Interface edits in a nanobody designed against sulfide dehydrogenase

The target was sulfide dehydrogenase from Pseudomonadota: MKKIYLFSYLILFFSNSLIAQADSVMKLGLEVYNNKAQCGVCHILQTAGSEGQIGPNLDQLKPQVGQIISAVTNGIGVMPAFEGILTVEEIEAVAYYVSKSTNK

The starting nanobody, numbered sequentially like the target, was: DVQLVESGGGLVQAGGSLRLSCAASGFTFDDPLSYWGRQAPGKGREWVSDINLDTGNTYYASSVKGRFTISRDNAKNTLYLQMNNLKPEDTALYYCVKIHETSSGVRFVWGQGTQVTVSS

In silico complex, binder last:
Amino acid sequence: MKKIYLFSYLILFFSNSLIAQADSVMKLGLEVYNNKAQCGVCHILQTAGSEGQIGPNLDQLKPQVGQIISAVTNGIGVMPAFEGILTVEEIEAVAYYVSKSTNK
Amino acid sequence: DVQLVESGGGLVQAGGSLRLSCAASGFTFDDPLSYWGRQAPGKGREWVSDINLDTGNTYYASSVKGRFTISRDNAKNTLYLQMNNLKPEDTALYYCVKIHETSSGVRFVWGQGTQVTVSS
Repeated sequence: MKKIYLFSYLILFFSNSLIAQADSVMKLGLEVYNNKAQCGVCHILQTAGSEGQIGPNLDQLKPQVGQIISAVTNGIGVMPAFEGILTVEEIEAVAYYVSKSTNK
Repeated sequence: DVQLVESGGGLVQAGGSLRLSCAASGFTFDDPLSYWGRQAPGKGREWVSDINLDTGNTYYASSVKGRFTISRDNAKNTLYLQMNNLKPEDTALYYCVKIHETSSGVRFVWGQGTQVTVSS
């Protein structure tokens, strides 16, 4: 975690391609969260600005990446399955985004 | 080239034990997140266990908690899943996943899996 922040600081002086690749996965994850899957309708996640009350508060739950991939792919209860709606890349990106945002 | 190779699967009687290995090659950075999943015949992929390599914290699905243990050998760059008190419902293709963070970006790396079959 700390080396990513230090690397991000240094990237301002070296290469956009390094920042852009990591930032691209986080940007895609947020795009999926807010727009394509609209996760914030049901979930609280402070970094995404969502306050949905139907599902668990993700900042408190602190789900792990594998847990998120399984839930998004297969669904759980009232949470719909997104397999066939989101691509594998999109599921991976939102899982990475939520995991990194909640397990700081 | 980055690869994950699972091994240690096989046929085992109910109540038995197996230790799965996930060997990583081609990595140039430590990966902070890794997990085991499984897929039983005719079912979707199921999360089994995560490990956070930065904190050392481990996490388990309720169906395996207390029976399975995830761990890592840093020197061998290998992830393990110790499976004890195996049940027929544990029968599945077990696969590992690493979230590989490189200078060029973030990549999910998937192994091909190792078959575990538990007979009653």

All structures and all gains or losses in binding were computed, and none was checked by experiment.

The first candidate, with leucine in place of Tyr59 and tryptophan in place of Glu101, came out far behind its parent, the starting design, in the prediction. Tyr59 had rested against the target's Gln64, while Glu101 had made a hydrogen bond to target Tyr96 and a salt bridge to target Lys100. No reliable pose emerged, but tryptophan could not have supplied the lost negative charge.

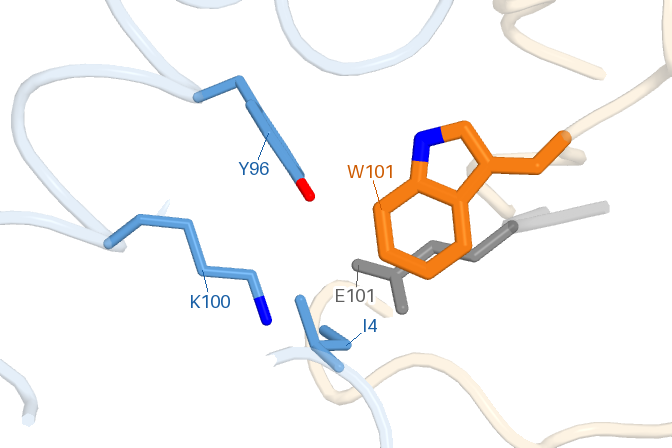
Tryptophan in place of Glu101, overlaid on the parent's pose near target Tyr96 and Lys100, with the old side chain gray, the new one orange and target residues blue. In every panel, a dashed line is a polar contact in that particular model; only those that persist from model to model count as bonds in the text.

With threonine in place of Tyr59 and leucine in place of Phe108, predicted affinity fell steeply. Phe108, in CDR3, had lain across target Val65, Ile69, Glu92 and Tyr96. Leucine may have covered this largely nonpolar patch less well, although the new pose was too uncertain to tell.

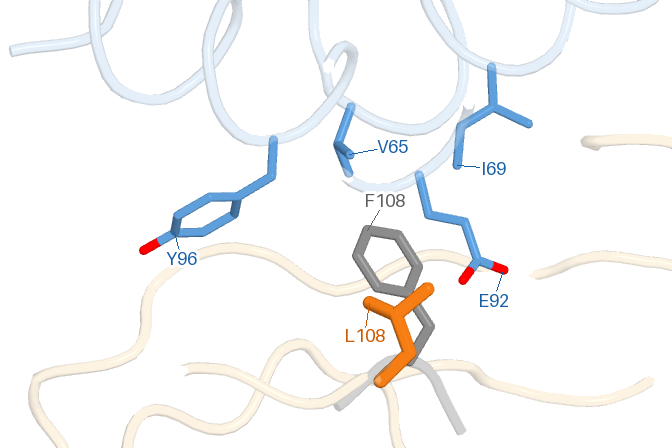
Leucine in place of Phe108, with target Val65, Ile69, Glu92 and Tyr96.

Glutamine in place of Pro32 and methionine in place of Glu101 were predicted to impair binding severely, and the candidate found no settled position. Pro32 had made no lasting contact, so suspicion fell on the loss of the Glu101 carboxylate, though removing a proline could also have altered CDR1.

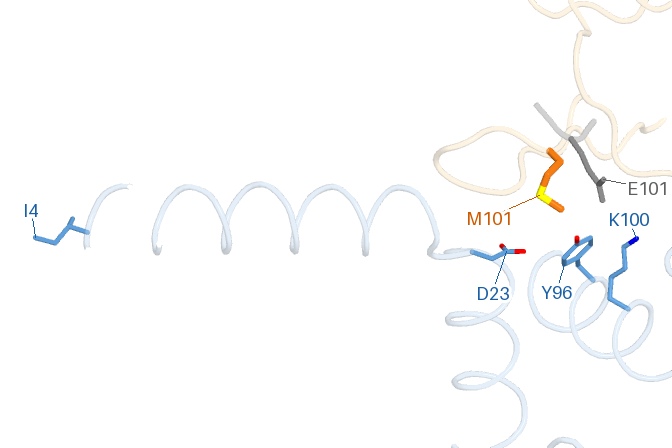
Methionine in place of Glu101, with target Tyr96 and Lys100.

A candidate with threonine in place of Asp50, methionine in place of Ser103 and valine in place of Phe108 finished far behind in the prediction. Asp50 had hydrogen-bonded to the backbone of target Gly66, and Ser103 had touched target Leu18. Losing the aspartate or the aromatic ring could have mattered, but no dependable pose was available to distinguish the causes.

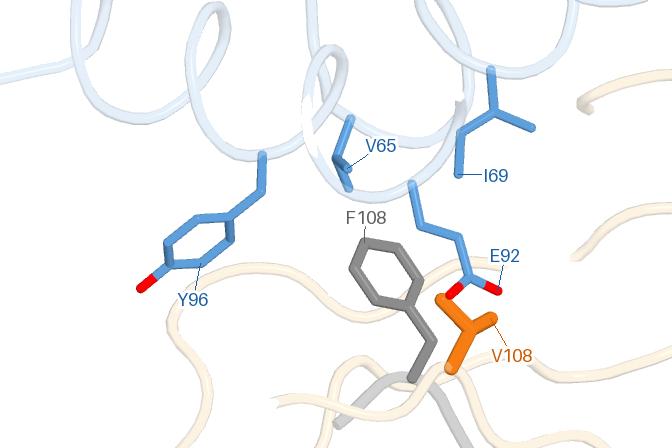
Valine in place of Phe108, overlaid on the parent's pose beside target Val65, Ile69, Glu92 and Tyr96.

Tryptophan in place of Leu33, with leucine in place of Asp54, lowered predicted affinity. Leu33 had leaned on target Val65, whereas Asp54 had no regular partner. Tryptophan was perhaps too bulky, but the complex was too poorly defined to show this.

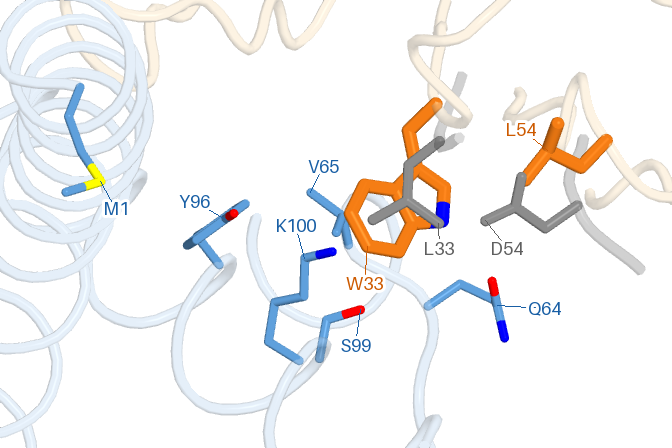
Tryptophan in place of Leu33 and leucine in place of Asp54, with target Gln64, Val65, Ser99 and Lys100.

Alanine in place of Tyr59 and threonine in place of Ser103 were predicted to impair binding. The original residues had met target Gln64 and Leu18, respectively. Alanine offered little surface for packing, a possible cause that the ambiguous pose left open.

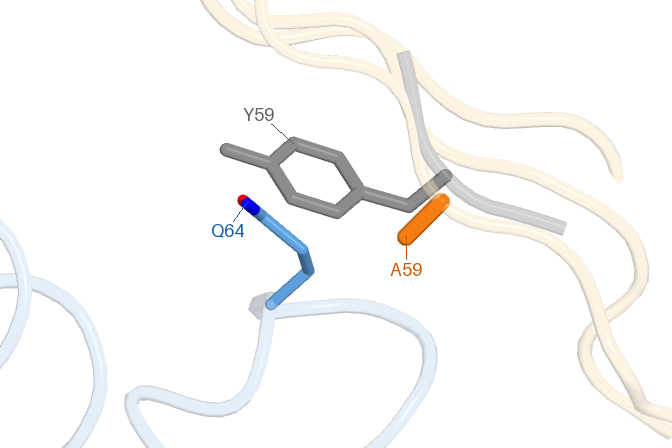
Alanine in place of Tyr59, with target Gln64.

The next candidate carried phenylalanine in place of both Leu33 and Tyr35, arginine in place of Asp54 and tyrosine in place of Ser104. It came out ahead in the prediction and became the parent. Phe33 kept the contact with target Val65 and extended to Ser99 and Lys100, while Phe35 retained target Val65, Gly66 and Ile69. Arg54 grazed target Asn103 and Lys104, and Tyr104 traded a backbone hydrogen bond with target Gln21 for packing against target Ile19. The broader reach of Phe33 plausibly helped, though the gain belonged to the edits jointly.

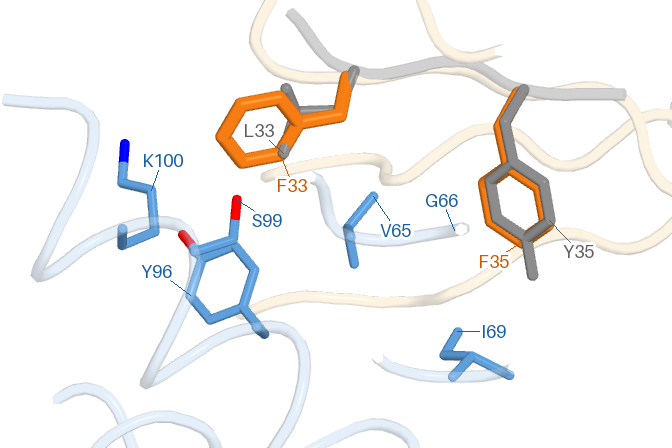
Phenylalanine in place of Leu33 and Tyr35, with target Val65, Gly66, Ile69, Ser99 and Lys100.

With histidine in place of both Tyr59 and Tyr104, predicted affinity fell. His59 still met target Gln64, but His104 left target Ile19 and only brushed Gln21. Binder Phe33 exchanged target Lys100 for Gln64, and binder Asp50 lost its bond to the target's Gly66 backbone, suggesting that part of the cost was indirect.

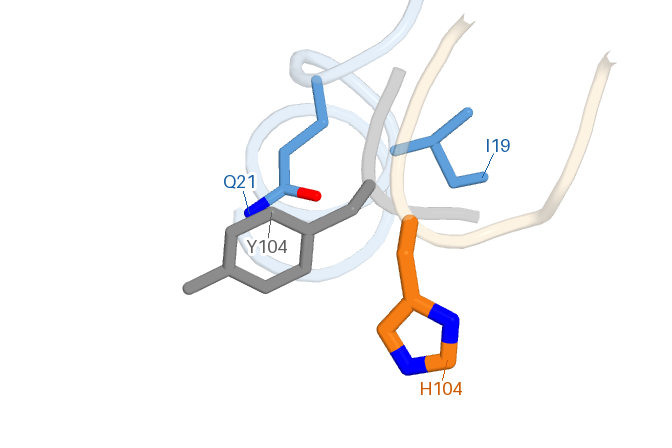
Histidine in place of Tyr104, with target Ile19 and Gln21.

Leucine in place of both Tyr59 and Ile99, tyrosine in place of Glu101 and histidine in place of Phe108 sharply reduced predicted affinity. The three replaced CDR3 residues had all engaged target Tyr96. No convincing pose remained, perhaps because the edits removed a salt bridge while bringing a polar ring to a mostly hydrophobic patch.

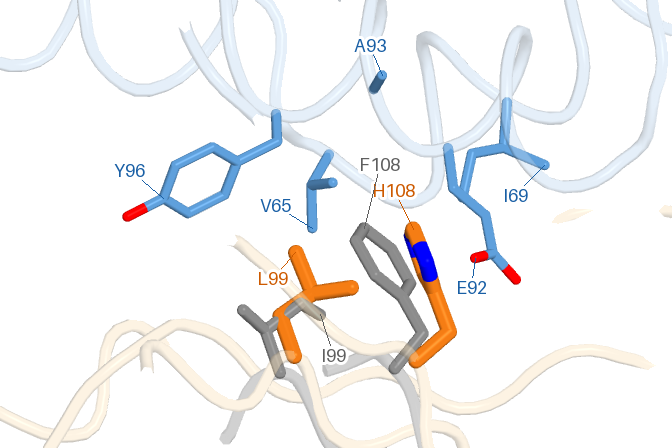
Histidine in place of Phe108 and leucine in place of Ile99, overlaid on the parent's pose near target Val65, Ile69, Glu92 and Tyr96.

A candidate with aspartate in place of Phe33 and methionine in place of Ile99 came out behind in the prediction. Asp33 kept target Val65 but lost Ser99 and Lys100, and Met99 kept target Tyr96 but lost Val65. A short, charged side chain was probably a poor partner for the target's nonpolar valine.

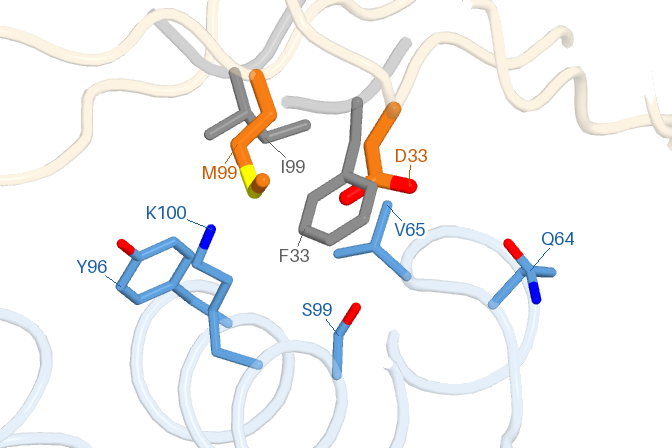
Aspartate in place of Phe33 and methionine in place of Ile99, with target Val65, Tyr96, Ser99 and Lys100.

Tyrosine in place of Phe35, a lone reversion, was predicted to impair binding. The ring stayed against target Gly66 and Ile69 but lost Val65, although binder Trp110 gained packing against target Glu92. Since only a hydroxyl had been added, this hydrophobic site appeared to disfavor the polar group.

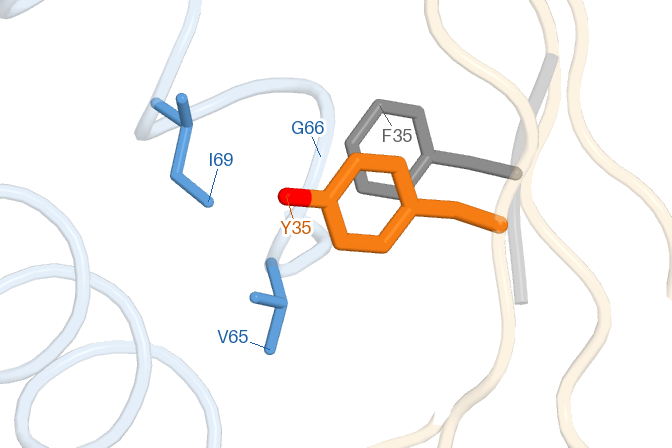
Tyrosine in place of Phe35, with target Val65, Gly66 and Ile69.

With glutamate in place of Pro32 and leucine in place of Tyr59, predicted affinity rose, and both edits were carried forward. Glu32 formed a salt bridge with target Lys100, which proline had only skimmed, and Leu59 reached target Pro63 as well as Gln64. Elsewhere in the binder, Phe33 gained target Tyr96, Asp50 settled against target Gly66, and Asn52 made a backbone hydrogen bond with target Gln64. Either the charge pairing or the closer CDR2 fit could have contributed, and the earlier losses involving Leu59 may have come from its companion edits.

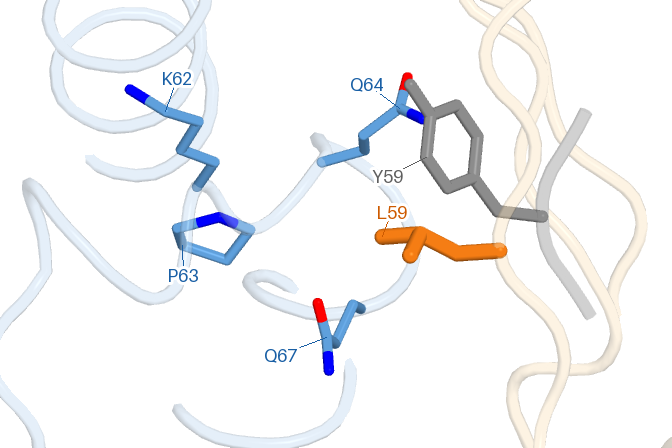
Leucine in place of Tyr59, with target Pro63 and Gln64.

Valine in place of Ile99 was predicted to improve binding, and this candidate became the parent. Valine, one carbon smaller and likewise branched near the backbone, touched the same target residues, Val65 and Tyr96. The contacts therefore did not explain the gain.

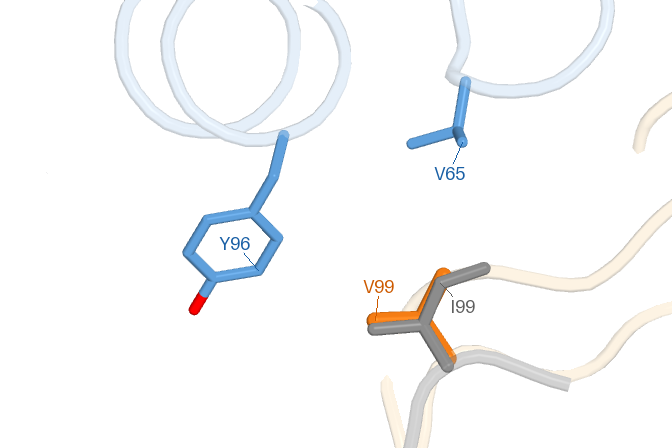
Valine in place of Ile99, with target Val65 and Tyr96.

Serine in place of Asp50, asparagine in place of Gly105 and proline in place of both Thr58 and Phe108 left the next candidate far behind in the prediction, with its position unresolved. Thr58 and Gly105 had been marginal contacts, but Asp50 had bonded to the backbone of target Val65, Gly66 and Gln67. Losing that carboxylate and the Phe108 ring was a likely cause, and the prolines may also have distorted the nanobody.

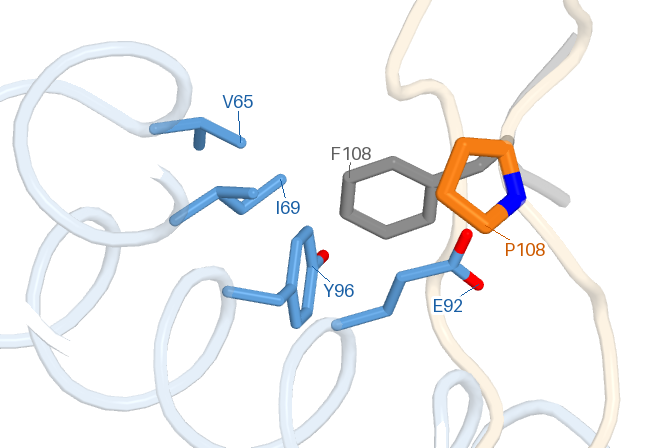
Proline in place of Phe108, overlaid on the parent's pose beside target Val65, Ile69, Glu92 and Tyr96.

Tyrosine in place of both Phe35 and Leu59 brought a large fall in predicted affinity. Both positions kept their target partners, but binder Asp50 lost its hydrogen bond to the target's Val65 backbone, and binder Asn52 and Asn57 lost backbone hydrogen bonds with target Gln64. The larger side chains may have held CDR2 away from the target.

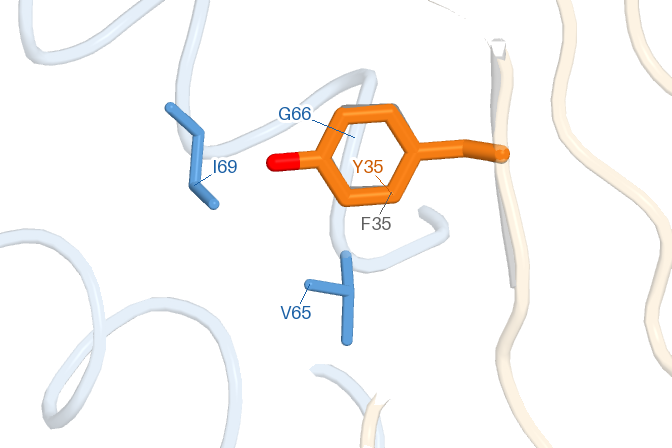
Tyrosine in place of Phe35, beside target Val65, Gly66 and Ile69.

Aspartate in place of Asn57, with serine in place of both Tyr104 and Gly105, raised predicted affinity and gave a new parent. Asp57 preserved the backbone hydrogen bond with target Gln64. Tyr104 by then had no persistent contact, and the serines, like Gly105, made only glancing ones around target Gln21. Binder Phe33 gained target Gln64 and Asn103 but lost Tyr96, while binder Asp50 lost its bond to target Val65. These mixed changes offered no clear explanation.

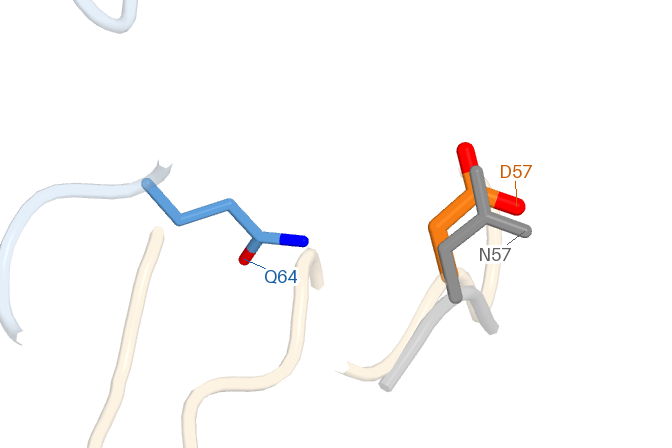
Aspartate in place of Asn57, with target Gln64.

Isoleucine in place of Phe33 was predicted to impair binding greatly. The ring had spanned target Gln64, Val65, Ser99, Lys100 and Asn103, whereas isoleucine reached only Val65. The binder also lost the Glu32 salt bridge and the backbone hydrogen bonds of Asn52 and Asp57, suggesting that phenylalanine had helped to position its neighbors.

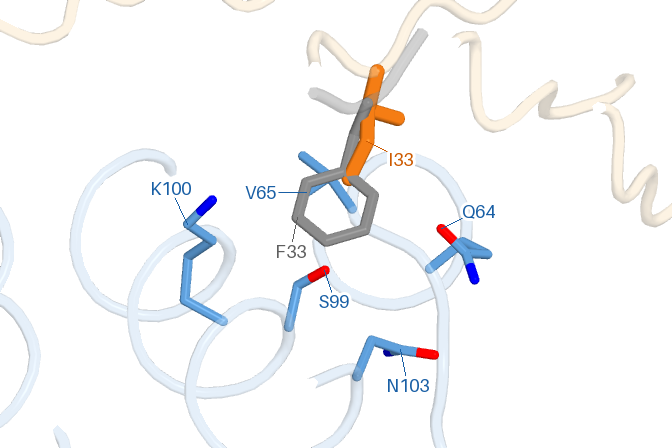
Isoleucine in place of Phe33, with target Gln64, Val65, Ser99, Lys100 and Asn103.

The best design overall differed from the start by Glu32, Phe33, Phe35, Arg54, Asp57, Leu59, Val99 and Ser105. It came out far ahead of the starting nanobody in the prediction, with a confidently modelled interface.

Its sequence was: DVQLVESGGGLVQAGGSLRLSCAASGFTFDDEFSFWGRQAPGKGREWVSDINLRTGDTLYASSVKGRFTISRDNAKNTLYLQMNNLKPEDTALYYCVKVHETSSSVRFVWGQGTQVTVSS

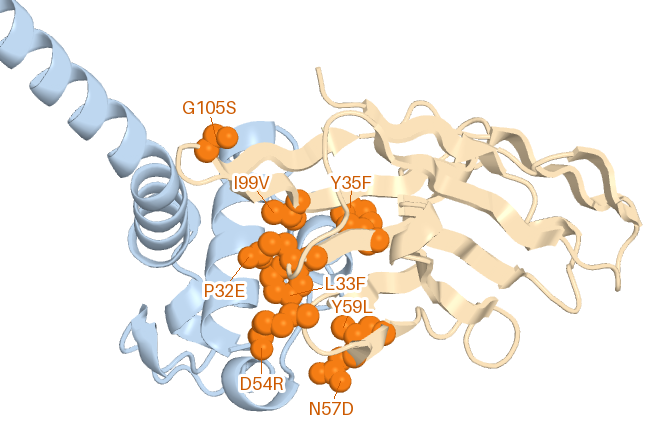
The final complex, with the target pale blue, the binder pale orange and side chains differing from the start as orange spheres.

The predictions favored a binder that covered the target's helical patch of Val65, Gly66, Ile69 and Tyr96 with nonpolar side chains. Single edits supported phenylalanine over isoleucine at binder position 33, phenylalanine over tyrosine at 35 and valine over isoleucine at 99. Binder Phe108, Trp47 and Val106 completed this surface, with Leu59 alongside against target Pro63 and Gln64.

Around that core, the favored design placed Glu32 and Glu101 against the target's positively charged Lys100, and Asp50 against the backbone of target Gly66 and Gln67. Further hydrogen bonds joined binder Asn52 and Asp57 to target Gln64, Arg54 to the target's C-terminal backbone, and framework Arg45 and Trp110 to target Asn74 and Glu92, respectively. The predictions argued against a hydroxyl on the ring at binder position 35 and against giving up Phe33. Every candidate that replaced binder Asp50, Glu101 or Phe108 was also strongly disfavored, although those edits were only ever tried alongside others.